Client: The target is octopus profilin, possibly just one domain of it: MNSLAFAPASHYHQNSSWKKWLEHLLKNFKNLELREAGLVLHSGLTLSRSKGFKITNKELQHIGNCFCDPTIELISLNGITYCIKVFTPTQLVAFNGARYVVISKTQSMFIILLCSSPKKSRALSDWLKIAASKIIDPQP

The starting binder is an antibody Fv: VH: QVQLKESGPGLVAPSQSLSITCTVSGLSSEDDADNWVRQPPGKGLEWLGMIYSNGSALYNSTLKSRLSISKDNSKSQIFLKMNSLQTIDDARYYCVRTNGYDGRIDYWGQGTLVTVSA VL: QAVVTQESALTTSPGETVTLTCRSSTGAVTEDDFANWVQEKPDHLFTGLIGAADDRLPGVPARFSGSLIGDKAALTITGAQTEDEAIYFCALSLDRRFVFGGGTKLTVL

In silico complex, binder last:
Amino acid sequence: MNSLAFAPASHYHQNSSWKKWLEHLLKNFKNLELREAGLVLHSGLTLSRSKGFKITNKELQHIGNCFCDPTIELISLNGITYCIKVFTPTQLVAFNGARYVVISKTQSMFIILLCSSPKKSRALSDWLKIAASKIIDPQP
Amino acid sequence: QVQLKESGPGLVAPSQSLSITCTVSGLSSEDDADNWVRQPPGKGLEWLGMIYSNGSALYNSTLKSRLSISKDNSKSQIFLKMNSLQTIDDARYYCVRTNGYDGRIDYWGQGTLVTVSA
Amino acid sequence: QAVVTQESALTTSPGETVTLTCRSSTGAVTEDDFANWVQEKPDHLFTGLIGAADDRLPGVPARFSGSLIGDKAALTITGAQTEDEAIYFCALSLDRRFVFGGGTKLTVL
């Protein structure tokens, strides 16, 4: 699996730094079929997003509720519904046939990755768990 | 090394409530989950429910109305409460720790025997 | 309610290869069911062997391997040993809730 060759998340505090981080992520994880990504504060503010990434406030609040209530089985992103198969207080993985979503929760934000090959979901989720643990959350 | 130790009442009268405590020693991840599992005499294993580090829980759907799982992170303790016990609830009750990502069963407690008798 | 089914008993000899299977009433066992294999020895000593269908836990002898074969999860013991005589349980994560099989009593003669 790709190493943590990216600069530590602490070098990406500013919004422009987050954009570069996402661009490098999408390029470096093309072999994992990463298609879209978003960095969204729990408050609803998008710090950075790839082309095509969309999330409504209702969808985001529901995702936040999922991290507090494991009985919730479904999430939606841009109107597409995914079934949660893996859940922890800091990360979930959800599937819709040929697509899947990995979401990591940090103290202040969600890191949301959309991919098209479910076979690669374990590898991407393992990497993201490590990467998210190294993020220094942005200050206003 | 993680160790899990159950402590329970041994004997319980029919229709009464069961309370069991699991004490966890060793390192924990915020993504670990603690589970309750029981084994009736001469029978297989039945999963009762689980609790995550944040206090949220999932339950066996057929037993949910009688179960409550809670935890005290400051004491590293997990609690099982079960109401309205009958003789069908005779079992050895185990606390079990699973890995948070894929539910791998990493650690088992010794179990505590509970007998429901008149 | 979903039912997970295992062989009730199997007999093997030291040095032989034996395979235990685990099936679900809801359909084929897939990677999303995160099959676990657990060993029970006397007196009620439970030890995890395999998680996520094929992930061997630390300290588990290499003769134990897990796989998905056809519609089932499988535990294979390559070169069985007398100490492998035990009861083996399969567990599947269905709707993120565990369902255990009835257990397979393995006898090594």

Where do they meet?

Consultant: At a site spanning the target's strand residues I84 to T88, the loops around P70 and P89, and a helix running through R122 and K129. H: and L: mark the binder's heavy and light chains, each numbered sequentially; target residues have no prefix. Every structure and every verdict on binding here is computed rather than measured.

Client: Does the H:S53I variant bind more tightly than the starting design?

Consultant: No, it is predicted to bind far less tightly. This CDR-H2 serine only grazes P89, yet isoleucine leaves no reliable pose. So faint a contact doesn't explain that; perhaps the branched, greasy side chain disturbs the loop.

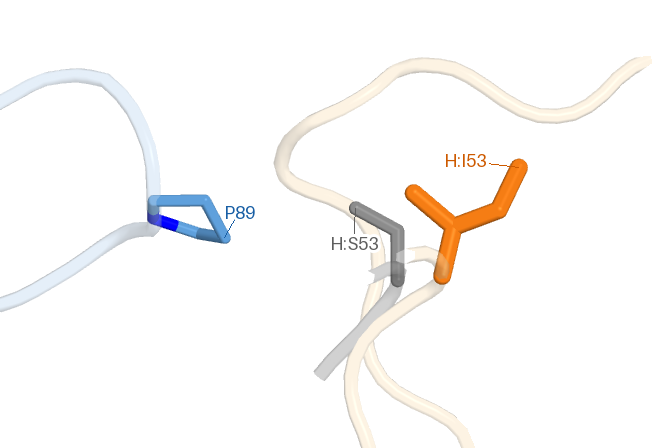
H:S53I beside P89, with the old side chain gray, the new one orange and target residues blue. Dashes in these pictures mark polar contacts in a single prediction; the description keeps to bonds found in a majority of the models.

Client: Is binding impaired by L:R96F?

Consultant: Yes, severely, in the prediction. This CDR-L3 arginine hydrogen-bonds to the backbone of P70 and I72 and lies against K85 and F87. Phenylalanine cannot donate those bonds, which may be why no convincing complex emerges.

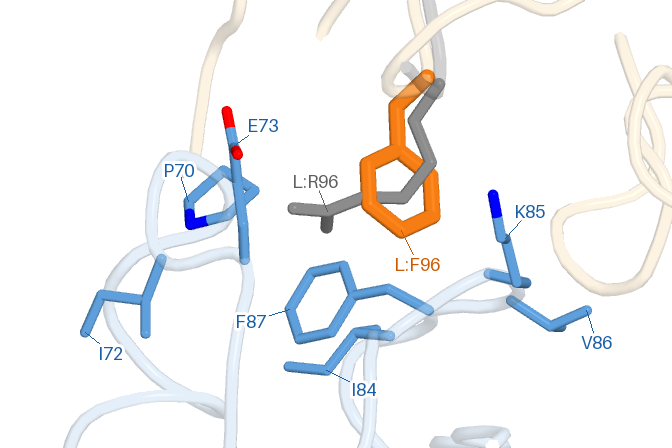
L:R96F with P70, I72, K85 and F87.

Client: With H:Y52P, is binding tightened or loosened?

Consultant: Greatly loosened, by the look of the model. The CDR-H2 tyrosine rests against P70, F87 and P89, a nonpolar patch suited to a ring. Proline probably sacrifices that fit and constrains the backbone; its pose is uncertain.

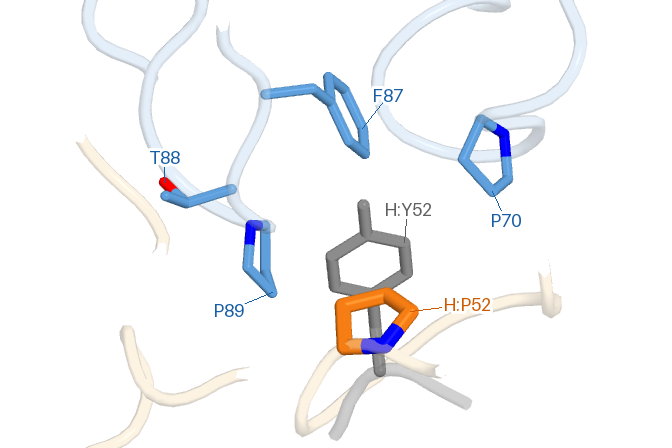
H:Y52P with P70, F87 and P89.

Client: Does L:R96K reduce affinity?

Consultant: No, predicted affinity seems steady. Lysine keeps the backbone bond to P70 but loses I72, K85 and F87. Elsewhere, H:Y101 reaches V93 and L:D54 pairs with R122. A long, positive donor appears sufficient, though the starting design remains the running best.

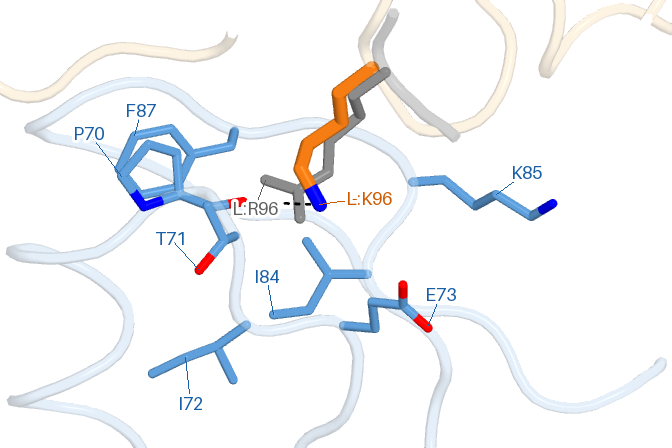
L:R96K with P70, I72, K85 and F87.

Client: Does L:D32L make this a weaker binder?

Consultant: No, a stronger one, as computed. The CDR-L1 aspartate merely brushes K85, whereas leucine settles against F95. That hydrophobic contact plausibly outweighs the loss of H:E30's contact with T90 and H:D31's hydrogen bonds to T88 and T90. This becomes the running best.

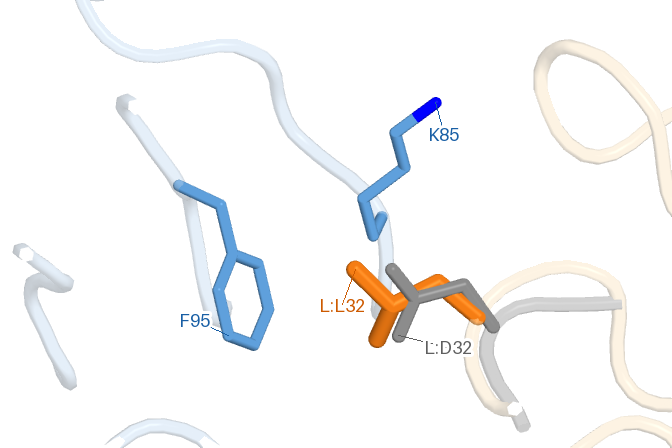
L:D32L with K85 and F95.

Client: Should the H:L58Y variant bind worse than the running best?

Consultant: Yes, it is expected to bind far worse. The CDR-H2 leucine sits against P70 and T71, and with tyrosine the binder cannot be placed reliably. The longer, rigid ring may not fit there.

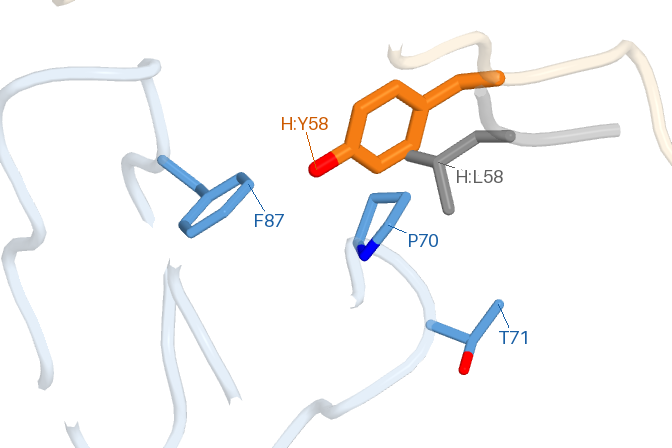
H:L58Y with P70, T71 and F87.

Client: Does the L:R96E variant bind more tightly than the running best?

Consultant: No, far less tightly by prediction, with no dependable pose. Arginine bonds to the P70 and I72 backbone while touching I84, K85 and F87. Glutamate would offer negative charge to carbonyl oxygens that need a donor, a likely mismatch.

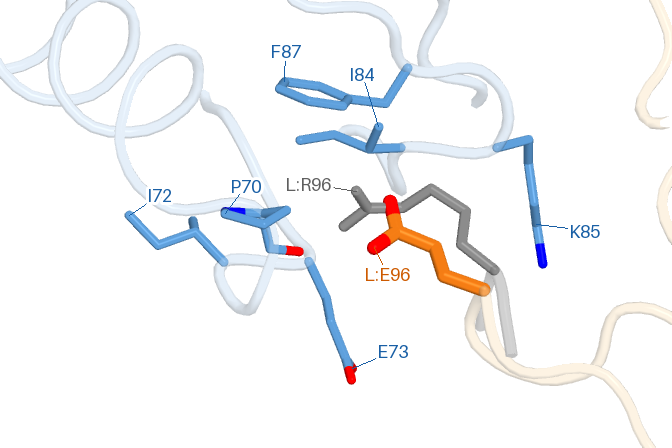
L:R96E laid onto the earlier design's pose, with P70, I72, E73 and F87.

Client: Is binding impaired by H:Y101E?

Consultant: Yes, predicted binding is impaired. In the running best, this CDR-H3 tyrosine lies against T88 and K129. Glutamate forms a salt bridge with K129 but leaves T88, and H:D102 loses its bridge to R122. Although H:E30 and H:D31 regain T90, an exposed charge pair seems a poor substitute for packing.

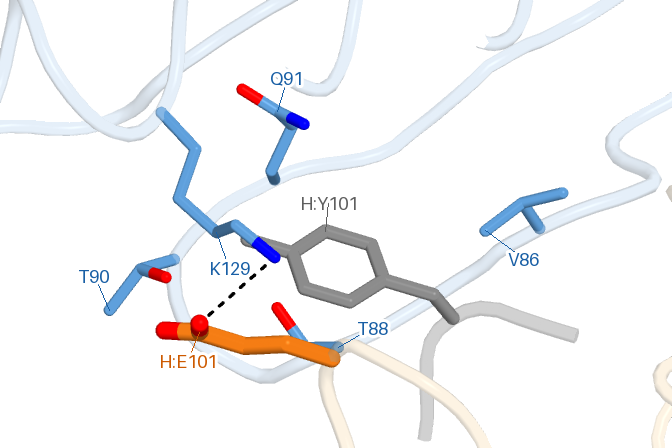
H:Y101E with T88, T90 and K129.

Client: With H:S56V, is binding tightened or loosened?

Consultant: Sharply loosened, going by the calculation. Both serine and valine touch P70, but nearby H:N54 loses its hydrogen bond to the F67 backbone. Branching may distort this CDR-H2 turn, and added contacts from H:D31 to T88 and L:R96 to P70 apparently cannot compensate.

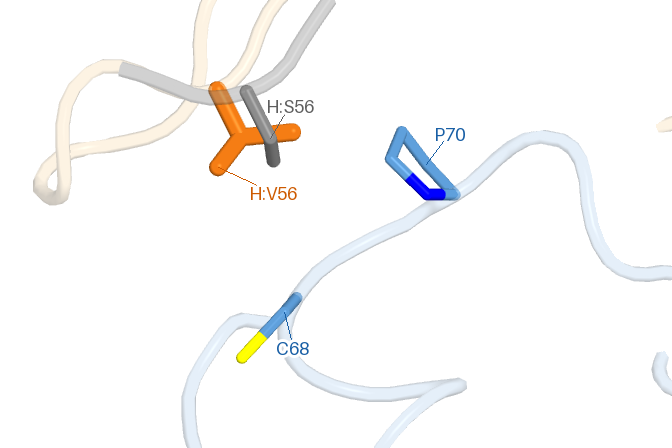
H:S56V with C68 and P70.

Client: Does H:G100A reduce affinity?

Consultant: No, computed affinity seems to increase. Alanine, like glycine, only skims F87 and T88. However, its neighbour H:Y101 gains hydrogen bonds to D126's side chain and backbone, and L:F34 meets R122, while H:D31 stops packing against K129 and H:D102 loses its R122 bridge. The methyl may steady CDR-H3 in a useful shape. The edit joins the running best.

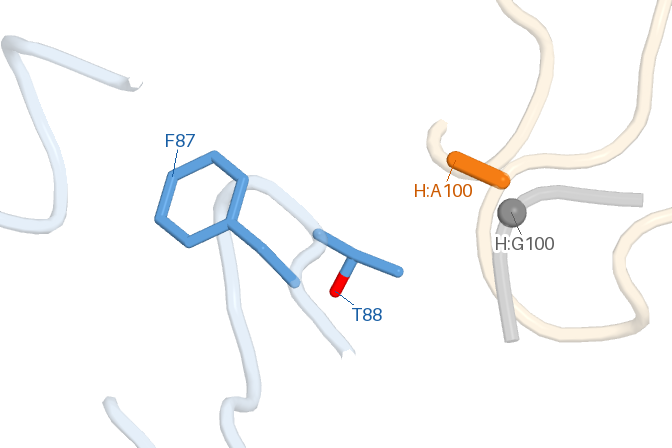
H:G100A with F87 and T88.

Client: Does H:S53R make this a weaker binder?

Consultant: No, predicted binding is essentially unchanged. Serine's faint touch on P89 gives way to no lasting contact, and L:F34 leaves R122. Flexible arginine may escape into solvent, so size alone seems not to have been isoleucine's problem. The edit is not kept.

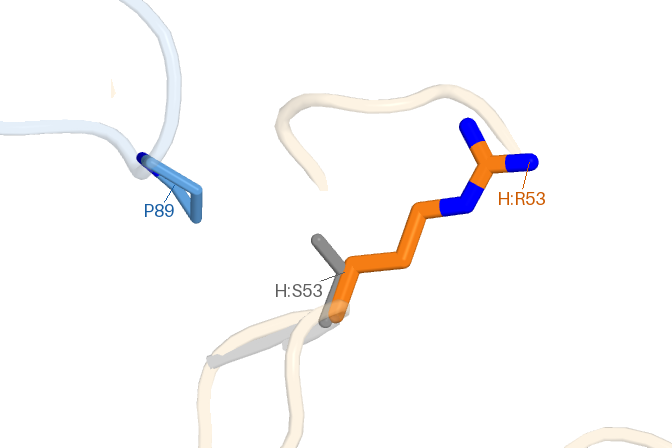
H:S53R beside P89.

Client: Should the L:R96V variant bind worse than the running best?

Consultant: Yes, the expectation is worse binding. Valine still touches F87 but cannot make arginine's bonds to the P70 and I72 backbone. New salt bridges, from L:D95 to K85 and L:R97 to E73, do not appear to replace them.

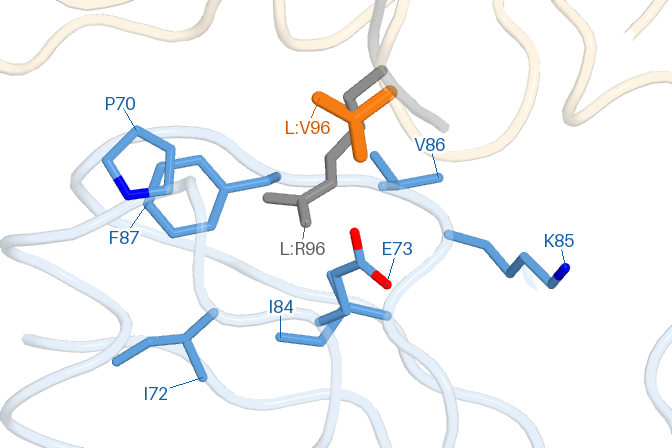
L:R96V with P70, I72, E73, K85 and F87.

Client: Does the H:D102R variant bind more tightly than the running best?

Consultant: Yes, more tightly in the model. By now this CDR-H3 aspartate scarcely reaches R122, and arginine finds no stable partner. Meanwhile L:L32 adds contact with K85 and L:R97 pairs with E73, though L:F34 leaves R122. The benefit looks indirect, and the contacts don't establish its cause. This is the new running best.

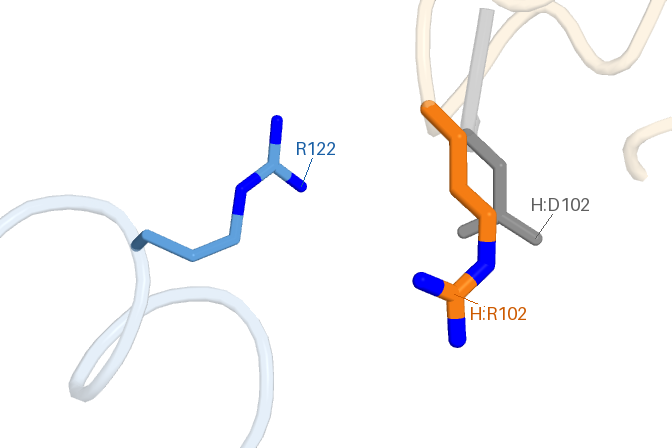
H:D102R beside R122.

Client: Is binding impaired by H:Y101M?

Consultant: No, it is predicted to be preserved. Tyrosine now packs against T88, R122, S125 and K129 and hydrogen-bonds to R122, S125 and D126. Methionine retains only T88, but H:R102 meets R122 and pairs with D126, and H:E30 packs against K129. Those neighbours may cover the loss. The tyrosine stays.

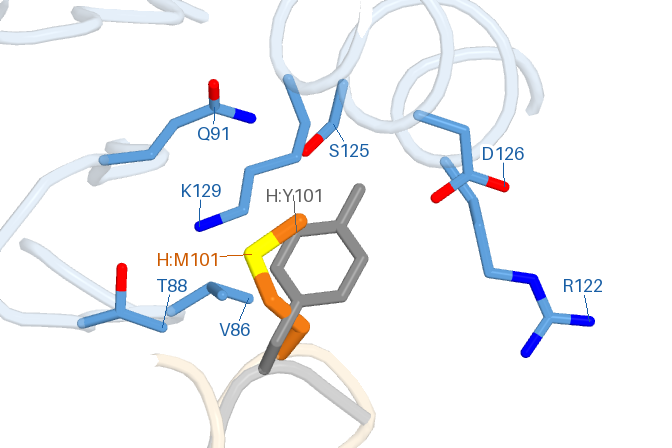
H:Y101M with T88, R122, S125, D126 and K129.

Client: With H:Y52M, is binding tightened or loosened?

Consultant: Loosened, the prediction suggests. Methionine keeps F87 and picks up T88 but gives up P70 and P89, while H:Y101 adds V86 and Q91. A flat ring probably spans the two prolines better than a flexible chain.

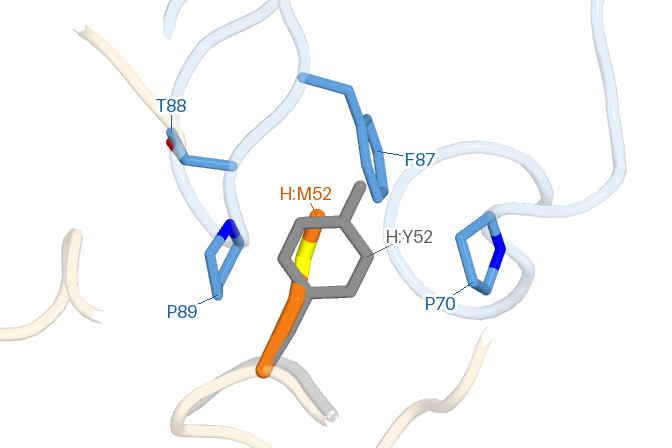
H:Y52M with P70, F87, T88 and P89.

Client: On the current running best, does L:R96K reduce affinity?

Consultant: No, modelled affinity again seems steady. This time lysine keeps the backbone bonds to P70 and I72 and the contact with F87, losing I84. H:Y101 gains V86, and L:R97 lets go of E73. That again supports a long, positive donor here. Arginine stays.

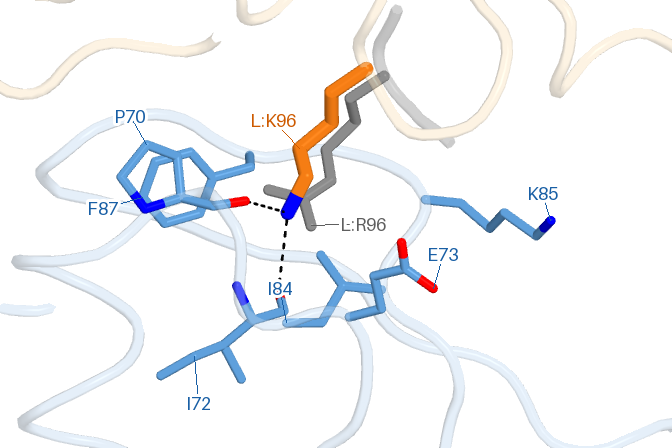
L:R96K with P70, I72, I84 and F87.

Client: Does H:A57F make this a weaker binder?

Consultant: No, computed binding is about the same. Alanine and phenylalanine both lie at the fringe of P70 and T71, so the CDR-H2 ring probably points away. H:R102 gains a salt bridge with D126, without evident benefit. The edit is not kept.

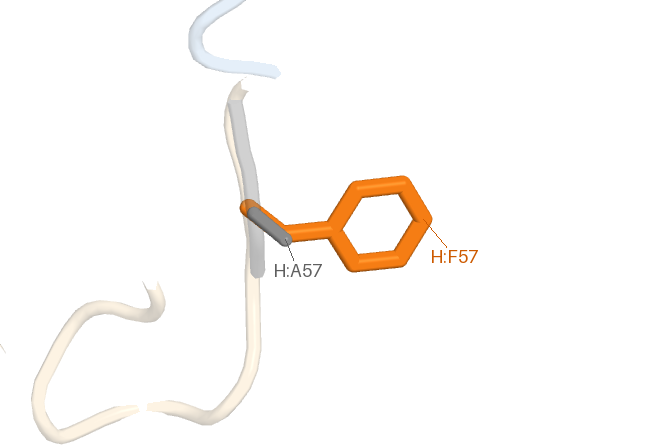
H:A57F, with no target residue close enough to be drawn.

Client: Which design is best overall?

Consultant: L:D32L + H:G100A + H:D102R, predicted to bind far better than the start, with a confidently modelled interface. Its sequence is: VH: QVQLKESGPGLVAPSQSLSITCTVSGLSSEDDADNWVRQPPGKGLEWLGMIYSNGSALYNSTLKSRLSISKDNSKSQIFLKMNSLQTIDDARYYCVRTNAYRGRIDYWGQGTLVTVSA VL: QAVVTQESALTTSPGETVTLTCRSSTGAVTELDFANWVQEKPDHLFTGLIGAADDRLPGVPARFSGSLIGDKAALTITGAQTEDEAIYFCALSLDRRFVFGGGTKLTVL

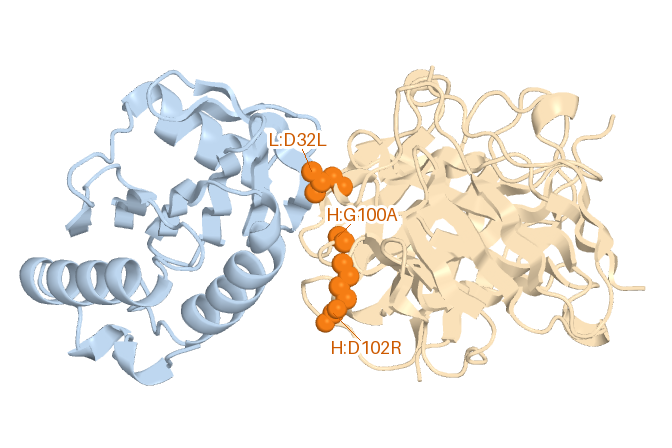
The whole final complex, with the target pale blue, the binder pale orange and side chains that differ from the start as orange spheres.

Client: What does this target want from a binder?

Consultant: The predictions favor a long, positive donor at L:96, arginine or lysine, facing the backbone of P70 and I72. They favor tyrosine at H:52 across P70, F87 and P89, leucine at H:58 against P70 and T71, and serine at H:56 beside H:N54's bond to F67. Leucine at L:32 adds a hydrophobic contact with F95.

In CDR-H3, they favor alanine at H:100 and arginine at H:102, both apparently acting indirectly. H:101 takes tyrosine against the target's helix, or methionine, at least alongside H:R102. Around the edge, H:E30 and H:D31 pair with K129 and L:R97 with E73, though no edit tests those directly.

They disfavor phenylalanine, valine or glutamate at L:96, proline or methionine at H:52, tyrosine at H:58, glutamate at H:101, and the branched isoleucine at H:53 or valine at H:56. A new salt bridge alone is no assurance of better predicted binding.